# Varying a nanobody against a DUF4286 family protein

The target is a DUF4286 family protein from Planctomycetota, possibly a single domain of it.

Target sequence: MNAPALYEVEATFADHTVAERWVRWMLDEHITEVCRCGATMGRLIRIDGEKVRYVAQYEFASPGQLENYLQHHAPRLRAEGASRFPLELVSYSRRTGIILRPGG

Starting nanobody, numbered sequentially along the chain: QVQLVESGGGLVQAGGSLRLSCAASGFLSPFDVVHWYRQAPGKEREWVAAILLLNSSTHYADSVKGRFTISRDNAKNTVYLQMNSLKPEDTAVYYCNVLTFLSPDDLEQYWGQGTQVTVSA

Structure prediction before any mutation:
């Protein structure tokens, strides 16, 4: 099965200032690096509501390409993020899926 | 399993320096992150500094930038926190922490018992 795969990382913050630094890092460096490591696209979404929340969405060409990313690149990239933004400052939730049909 | 022992705390006058050590027993992965945290009486624990073992990149809380330096010695499996220009506000118990990932969504943290730093006016 060669359907595209989705990888989402939701980030929640207590502090707007920390979130602003994280968003800048995401947009300036990290999303580009995820794409260099196999994602076919990446974007950052600010989630409406009282909580300070963002979702990074990544698409991969297939579940196999996502699995390759998760095995060979994601450990380094998570460690780099955790060294910049300790888990006391940001809470993450992650999910994966298969894209069944593009919207339209 | 990792065990951490902090040392180097003590009493120092404002403007002085101390060097904290965190000796790790057990295996540390290149993907582990070593942090220093501190907790003052009546306050929540506060992140201070981090070093990524893979490439020794370092990051600091704004309150300590330019005054504190985190570093490592691979031969001794030890991480240091050099604290310069100390202020009474730096008074706290300082904790070493190792963050390791078991899987993408499964992580583990190891904590030392802490070392007291007291900065007198």
């Amino acid at each position: 099965m060669n359907a595209p795969a989705l990888y989402e990382v939701e980030a929640t913050f207590a502090d707007h200032t920390v979130a602003e630094r994280w968003v800048r890092w995401m947009l300036d460096e990290h999303i580009t690096e995820v794409c260099r490591c196999g994602a076919t696209m990446g974007r950052l979404i600010r989630i409406d509501g009282e909580k300070v929340r963002y979702v990074a969405q990544y698409e991969f060409a297939s579940p196999g390409q996502l699995e390759n990313y998760l095995q060979h690149h994601a450990p380094r990239l998570r460690a780099e993020g955790a060294s910049r933004f300790p888990l006391e400052l940001v809470s993450y939730s992650r999910r994966t899926g298969i894209i069944l049909r593009p919207g339209g | 399993q990792v065990q951490l022992v902090e040392s180097g705390g003590g009493l120092v006058q404002a403007g002085g320096s101390l060097r904290l050590s965190c000796a790790a027993s057990g295996f540390l992965s290149p993907f582990d992150v070593v942090h220093w945290y501190r907790q003052a009486p009546g306050k929540e624990r506060e992140w201070v500094a981090a070093i990524l073992l893979l490439n020794s990149s370092t990051h600091y809380a704004d309150s300590v930038k330019g005054r504190f330096t985190i570093s490592r010695d691979n031969a001794k499996n030890t991480v240091y926190l050099q604290m310069n220009s100390l202020k009474p506000e730096d008074t706290a118990v300082y904790y070493c922490n190792v963050l390791t990932f078991l899987s993408p969504d499964d992580l583990e943290q190891y904590w030392g018992q802490g070392t007291q730093v007291t900065v007198s006016a």

All structures and binding effects described here come from computer prediction, not from laboratory measurement.

## 1. L99V/P104W

In the binder's CDR3, Leu99 lies against the target's Leu87, and Pro104 against its Arg78. Does L99V/P104W strengthen or weaken the complex?

Prediction: Strengthens it greatly. Val99 still meets Leu87. Trp104 reaches the target's Tyr7, Leu70, Arg94 and Thr96 and makes a backbone hydrogen bond to Arg78. The binder's Ser103 and Asp106 gain similar bonds, and its Phe101 picks up target Ala79. A broader buried surface and a better anchored loop probably help, though neither swap is tested alone. This variant becomes the template, the design on which further swaps are made.

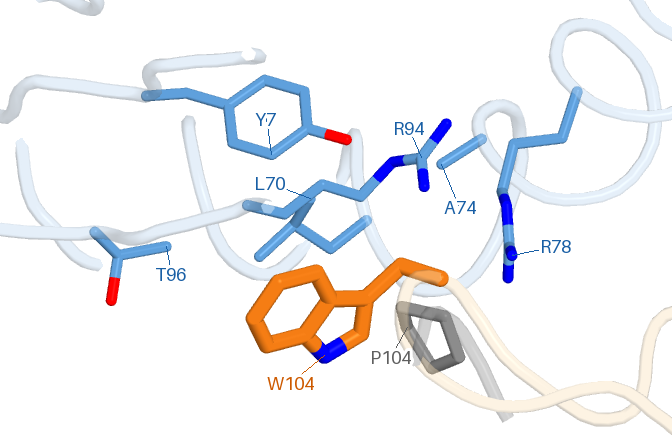
P104W beside target Tyr7, Leu70, Arg78, Arg94 and Thr96, with the old side chain gray, the new one orange and target residues blue. These views use one predicted model apiece and draw its polar contacts as dashes; the text goes by what most predictions agree on, which may be fewer bonds.

## 2. S103R

Ser103, in CDR3, makes a backbone hydrogen bond to the target's Arg78. Is the effect of S103R on affinity positive, negative, or null?

Prediction: Negative. Arg103 keeps that bond and adds nothing, so the contacts do not explain the drop. A positive charge so close to Arg78 may be unfavorable. The template stays.

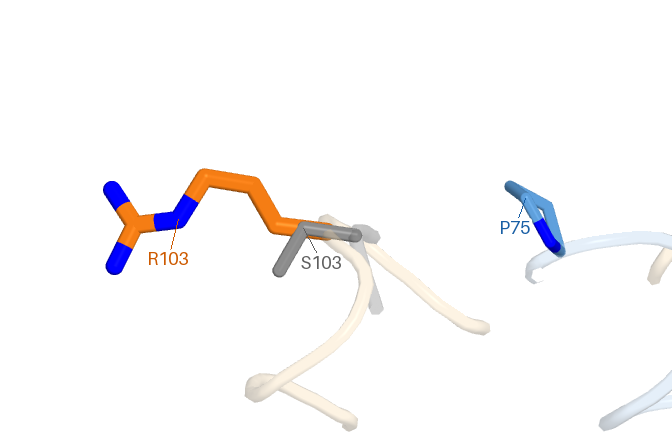
S103R near target Pro75.

## 3. L54Y/L107M

Leu54, in CDR2, rests on the target's Arg76, and Leu107, in CDR3, on its Leu87. Does L54Y/L107M improve complementarity at the interface?

Prediction: No, binding is about unchanged. Tyr54 keeps Arg76 and hydrogen bonds to target Glu80, while Met107 only grazes Arg78 and Leu87. The binder's Phe101 also reaches target Pro75. Gains and losses may cancel, or all may be minor. Neither swap is kept.

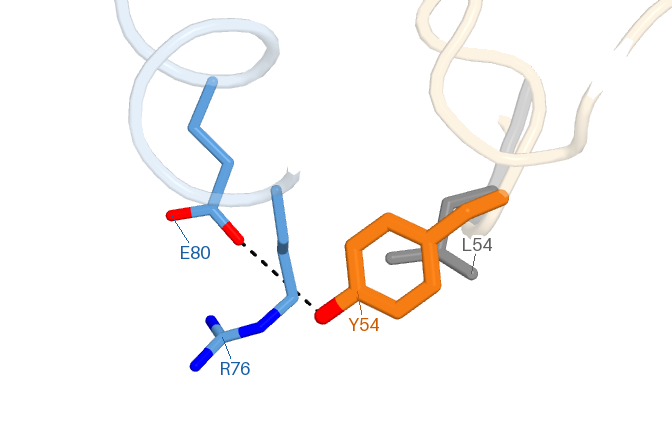
L54Y with target Arg76 and Glu80.

## 4. L52K/W104R

Leu52, in CDR2, touches the target's Ala79 and Glu80, while Trp104 covers the patch around its Tyr7 and Leu70. Does L52K/W104R strengthen or weaken the complex?

Prediction: Weakens it sharply. Lys52 forms a salt bridge with Glu80, and Arg104 forms one with target Glu67, but the tryptophan's contacts vanish. The backbone bonds to Arg78 rearrange, and the binder's Val33 loses target Ala82. Exposed salt bridges probably repay little of the lost packing, though the cost cannot be divided between the swaps. The template stands.

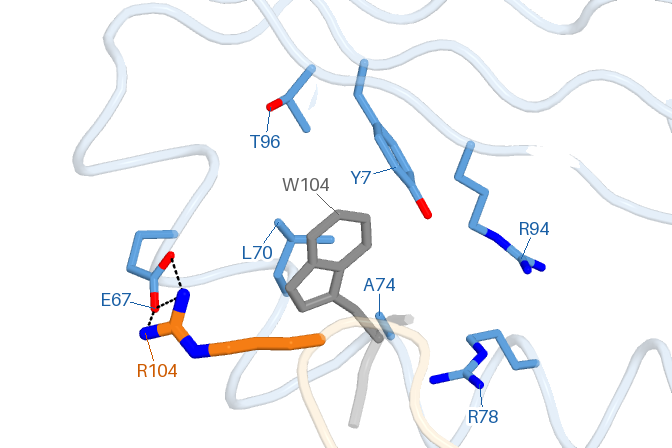
W104R among target Tyr7, Glu67, Leu70, Arg78, Arg94 and Thr96.

## 5. V33T/D106Y

Val33, in CDR1, sits against Ala79, Ala82 and Ser83 of a target helix. Asp106, in CDR3, has a backbone bond to Arg78. Is the effect of V33T/D106Y on affinity positive, negative, or null?

Prediction: Essentially null. Thr33 keeps Ala79 and Ser83, and Tyr106 merely brushes Arg78. The binder's His35 and Ser103 lose hydrogen bonds to Ala82 and Arg78, respectively. Threonine's resemblance in shape to valine may help, but the contacts do not explain why these losses cost so little. The template is unchanged.

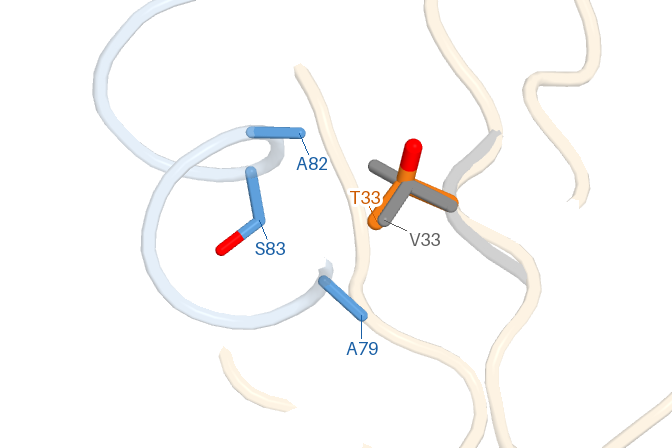
V33T against target Ala79, Ala82 and Ser83.

## 6. S103T/L107A

The binder's Ser103 bonds through its backbone to target Arg78, and its Leu107 leans on target Leu87. Does S103T/L107A improve complementarity?

Prediction: No, binding stays about the same. Thr103 preserves the bond. Ala107 hardly reaches Arg78 or Leu87, and the binder's Val99 also slips off Leu87. This suggests that a large hydrophobic side chain at 107 is dispensable. The swaps are not carried forward.

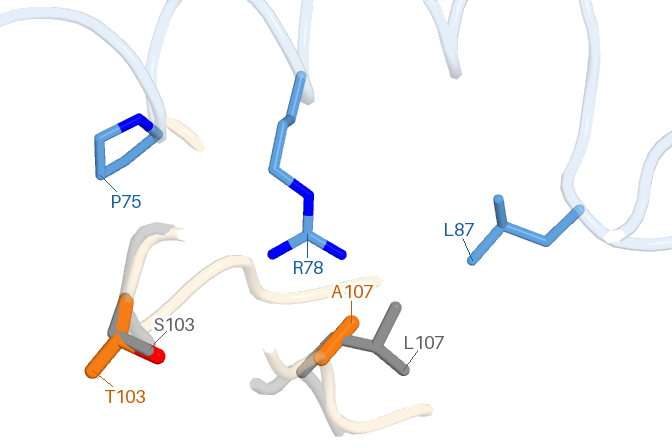
S103T/L107A with target Pro75, Arg78 and Leu87.

## 7. V99L/F101L

In CDR3, Val99 touches the target's Leu87, and Phe101 lies along its helix at Arg78, Ala79 and Ala82. Does V99L/F101L strengthen or weaken the complex?

Prediction: Weakens it. Leu99, the starting residue, still meets Leu87. Leu101 holds Arg78 and Ala79 but not Ala82. Leucine may fit this stretch of helix less well, although either swap could be responsible. The template stays.

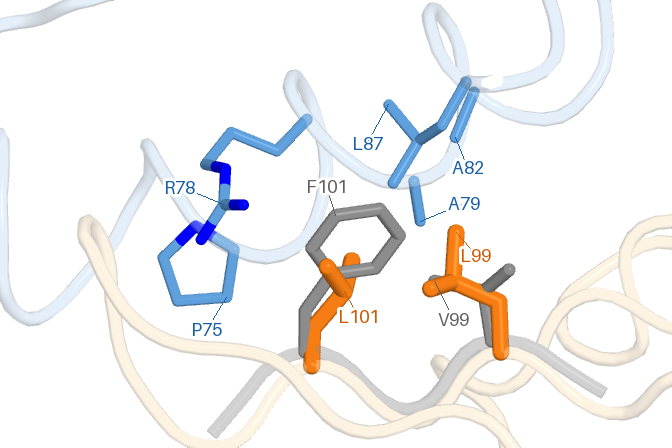
V99L/F101L with target Pro75, Arg78, Ala79, Ala82 and Leu87.

## 8. F31W/F101L

Phe31, in CDR1, lies against the target's Arg76, and Phe101 against its Arg78, Ala79 and Ala82. Is the effect of F31W/F101L on affinity positive, negative, or null?

Prediction: Strongly negative. Trp31 stays on Arg76 with no new partner, Leu101 again touches Arg78 and Ala79, and the binder's His59 gains a hydrogen bond to target Ser83. These contacts do not account for so large a fall. The bigger ring at 31 may compound a poor fit at 101. Both swaps are dropped.

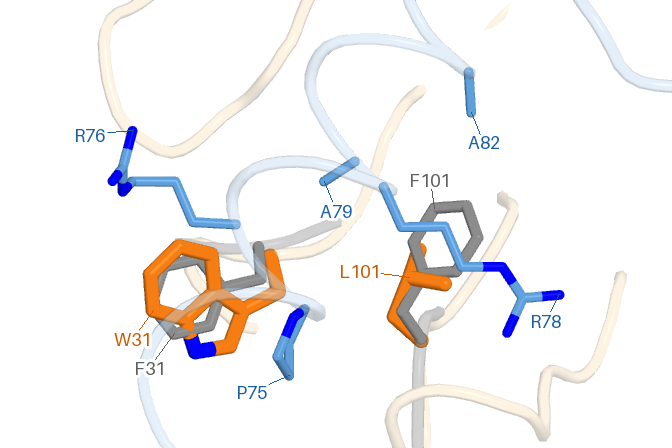
F31W/F101L along target Pro75, Arg76, Arg78, Ala79 and Ala82.

## 9. F101L/L107V

The binder's Phe101 lies on the target helix around Ala79, and its Leu107 touches Leu87 in the target loop that follows. Does F101L/L107V improve complementarity?

Prediction: No, binding worsens. Leu101 sits as in the previous variants, and Val107 keeps Leu87. The binder's Asp105 gains a salt bridge with target Arg94, but Val99 loses Leu87 and Asp106 loses its bond to Arg78. Leu101 is the common thread in these declines, which makes it a suspect, though it is never tested alone. The template stands.

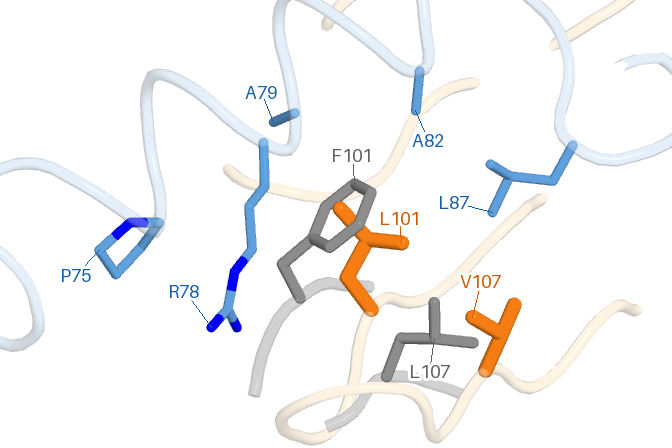
F101L/L107V with target Arg78, Ala79, Ala82 and Leu87.

## 10. L107F

Leu107, in CDR3, makes a hydrophobic contact with the target's Leu87. Does L107F strengthen or weaken the complex?

Prediction: Weakens it. Phe107 still touches Leu87, but the neighboring Asp106 loses its backbone bond to target Arg78. That bond also disappears in variant 5 at no evident cost, so it is an incomplete explanation. The rigid ring may simply be too bulky here. Leu107 stays in the template.

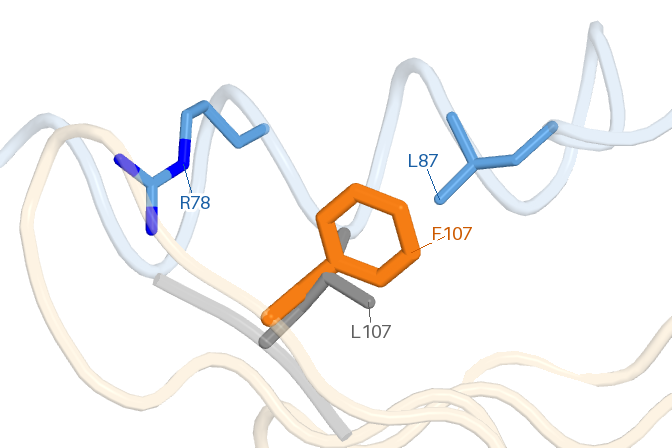
L107F beside target Arg78 and Leu87.

## 11. H59N/W104F

His59, at CDR2, touches the target's Ser83 and Arg84. Trp104 spans its Tyr7, Leu70, Arg94 and Thr96 and bonds to Arg78. Is the effect of H59N/W104F on affinity positive, negative, or null?

Prediction: Negative. Asn59 keeps both neighbors and hydrogen bonds to the Ser83 backbone. Phe104 shifts to target Glu67, Leu70 and Gln71, with a backbone bond to Leu70. The binder's Asp105 gains a salt bridge with Arg94, while Ser103 loses its bond to Arg78. The smaller ring seems unable to fill the tryptophan's site, although Asn59 may share the cost. Neither swap is kept.

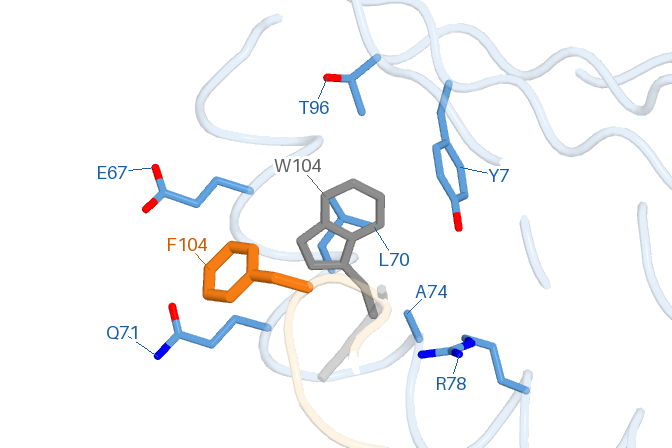
W104F among target Tyr7, Glu67, Leu70, Gln71, Arg78 and Thr96.

## 12. F101I

The ring of the binder's Phe101 covers target Arg78, Ala79 and Ala82. Does F101I improve complementarity?

Prediction: Yes, binding improves. Ile101 keeps Arg78 and Ala79, gives up Ala82 and reaches target Pro75. Leucine also gives up Ala82, so that loss probably does not explain the leucine variants. Isoleucine branches closer to the backbone, which may seat it more snugly on the helix or steady the loop. This variant becomes the template.

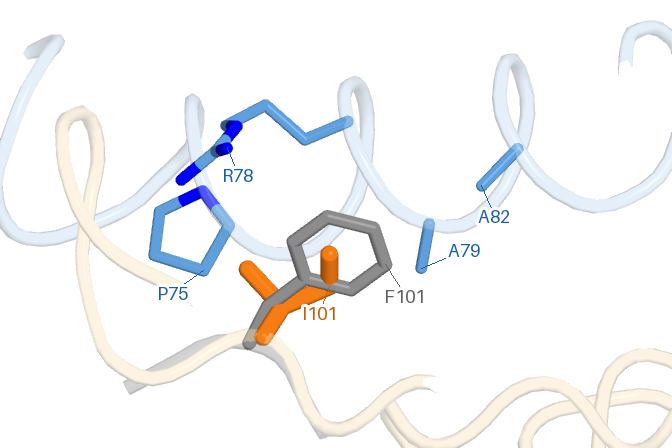
F101I against target Pro75, Arg78, Ala79 and Ala82.

## 13. V99L/D106G

In CDR3, Val99 meets the target's Leu87, and Asp106 has a backbone bond to its Arg78. Does V99L/D106G strengthen or weaken the complex?

Prediction: Does neither to any clear degree. Leu99 keeps Leu87, and Gly106 keeps the bond, which needs no side chain. Position 99 appears to accept either leucine or valine, and the charge at 106 seems to matter little. The template is unchanged.

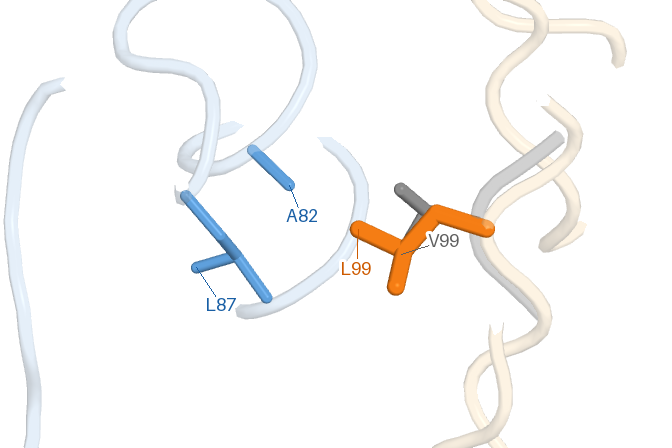
V99L near target Ala82 and Leu87.

## 14. A50D/V99H

Ala50, in CDR2, sits against the target's Ser83, and Val99 against its Leu87. Is the effect of A50D/V99H on affinity positive, negative, or null?

Prediction: Strongly negative. The model cannot place this binder on the target with confidence, so no new contacts can be described. Both swaps put larger, polar groups where small nonpolar ones sat, and crowding or a buried charge could be the cause. The template stays.

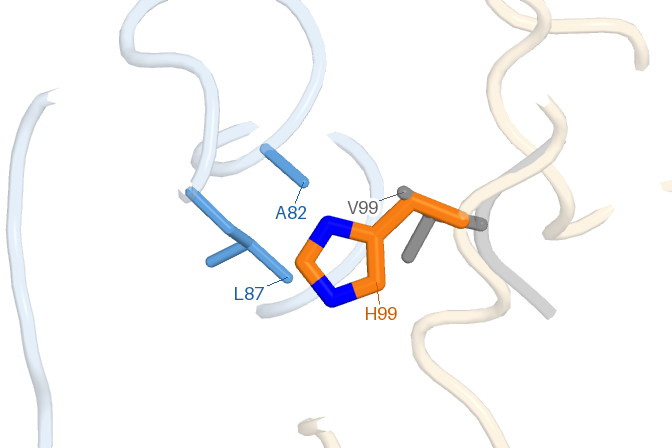
V99H near target Ala82 and Leu87, with the variant overlaid on the earlier design's pose.

## 15. V99I/I101L

The binder's Val99 touches target Leu87, and its Ile101 touches target Pro75, Arg78 and Ala79. Does V99I/I101L improve complementarity?

Prediction: No, binding worsens greatly. Ile99 retains Leu87, while Leu101 keeps Arg78 and Ala79 but loses Pro75. That is a small change for such a large effect. Every variant with Leu101 has fared worse, suggesting that shape matters here beyond hydrophobicity, though Ile99 may contribute. Both swaps are dropped.

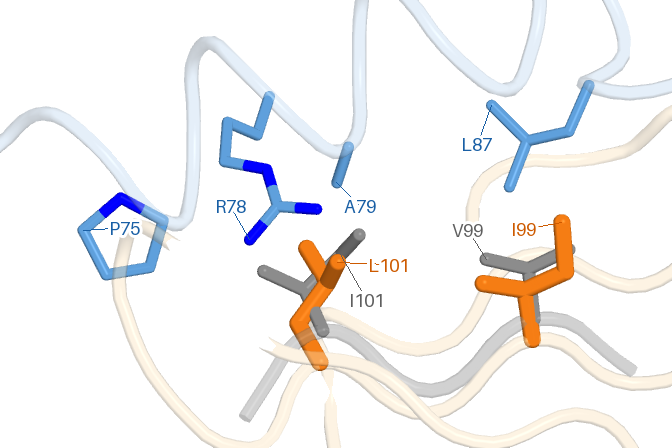
V99I/I101L with target Pro75, Arg78, Ala79 and Leu87.

## 16. D105N/L107Q

In CDR3, Asp105 is only in glancing contact with the target's Arg78 and Arg94, while Leu107 rests on its Leu87. Does D105N/L107Q strengthen or weaken the complex?

Prediction: Strengthens it. Asn105 remains at the fringe of both arginines. Gln107 keeps Leu87 and adds a hydrogen bond to Arg78, although the binder's Val99 loses Leu87. Glutamine may suit this mixed site by offering a short carbon chain to the leucine and an amide oxygen to the arginine, but removing the charge at 105 could also matter. This variant becomes the template.

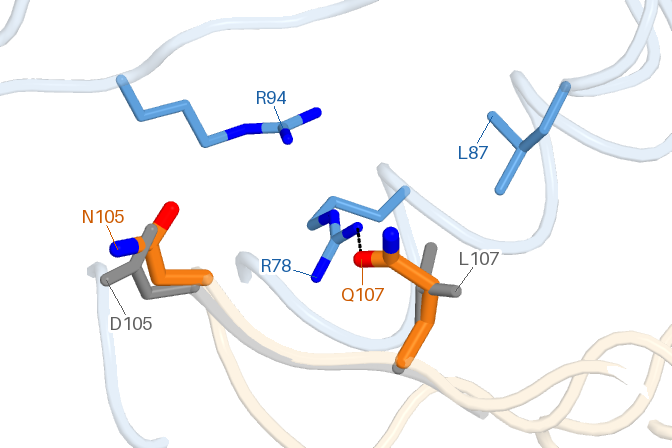
D105N/L107Q with target Arg78, Leu87 and Arg94.

## 17. L52N

Leu52, in CDR2, lies against the target's Ala79 and Glu80. Is the effect of L52N on affinity positive, negative, or null?

Prediction: Roughly null. Asn52 only skims Ala79, Glu80 and Ser83, which suggests that the leucine's packing contributes little. The template keeps Leu52.

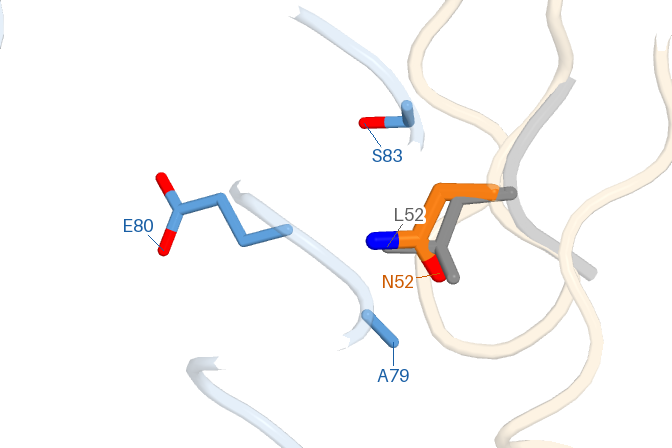
L52N near target Ala79, Glu80 and Ser83.

## The resulting design

The best design overall is variant 16, which differs from the start by L99V/F101I/P104W/D105N/L107Q, all in CDR3. It is predicted to bind far better than the starting nanobody, with a confidently modelled interface.

Final sequence: QVQLVESGGGLVQAGGSLRLSCAASGFLSPFDVVHWYRQAPGKEREWVAAILLLNSSTHYADSVKGRFTISRDNAKNTVYLQMNSLKPEDTAVYYCNVVTILSWNDQEQYWGQGTQVTVSA

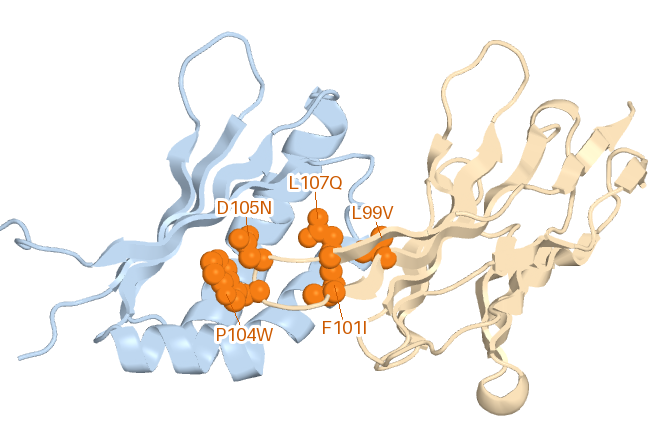
The whole final complex, with the target pale blue, the binder pale orange and side chains that differ from the start as orange spheres.

## What this target wants from a binder

The predictions favor a binder that follows the target helix from Pro75 to Arg84, with CDR3 gathered around Arg78. They favor tryptophan at binder position 104, reaching target Tyr7, Leu70, Arg94 and Thr96, and isoleucine at 101, against target Pro75, Arg78 and Ala79. They also favor Gln107, which links Arg78 and Leu87, together with Asn105. Of the retained swaps, only F101I is tested alone.

The rest of the modelled interface comes largely from the starting nanobody. Its Phe31, Val33, Ala50, Leu52, Leu54 and His59 line the helix. Its His35 and Trp47 meet target Pro86, while Tyr37, Trp111 and a salt bridge from Arg45 engage target Glu88. These last five residues are never varied, so their importance is untested.

The predictions tolerate valine or leucine at 99, a small polar residue at 103, and some variety at 33, 52, 54 and 106. They disfavor Arg103 and Phe107, as well as the combinations that replace Trp104, introduce Leu101 (especially with Trp31 or Ile99), or pair Asp50 with His99. Added salt bridges rescue none of the variants that gain them, so the predictions favor a close fit of shape over extra charge pairs.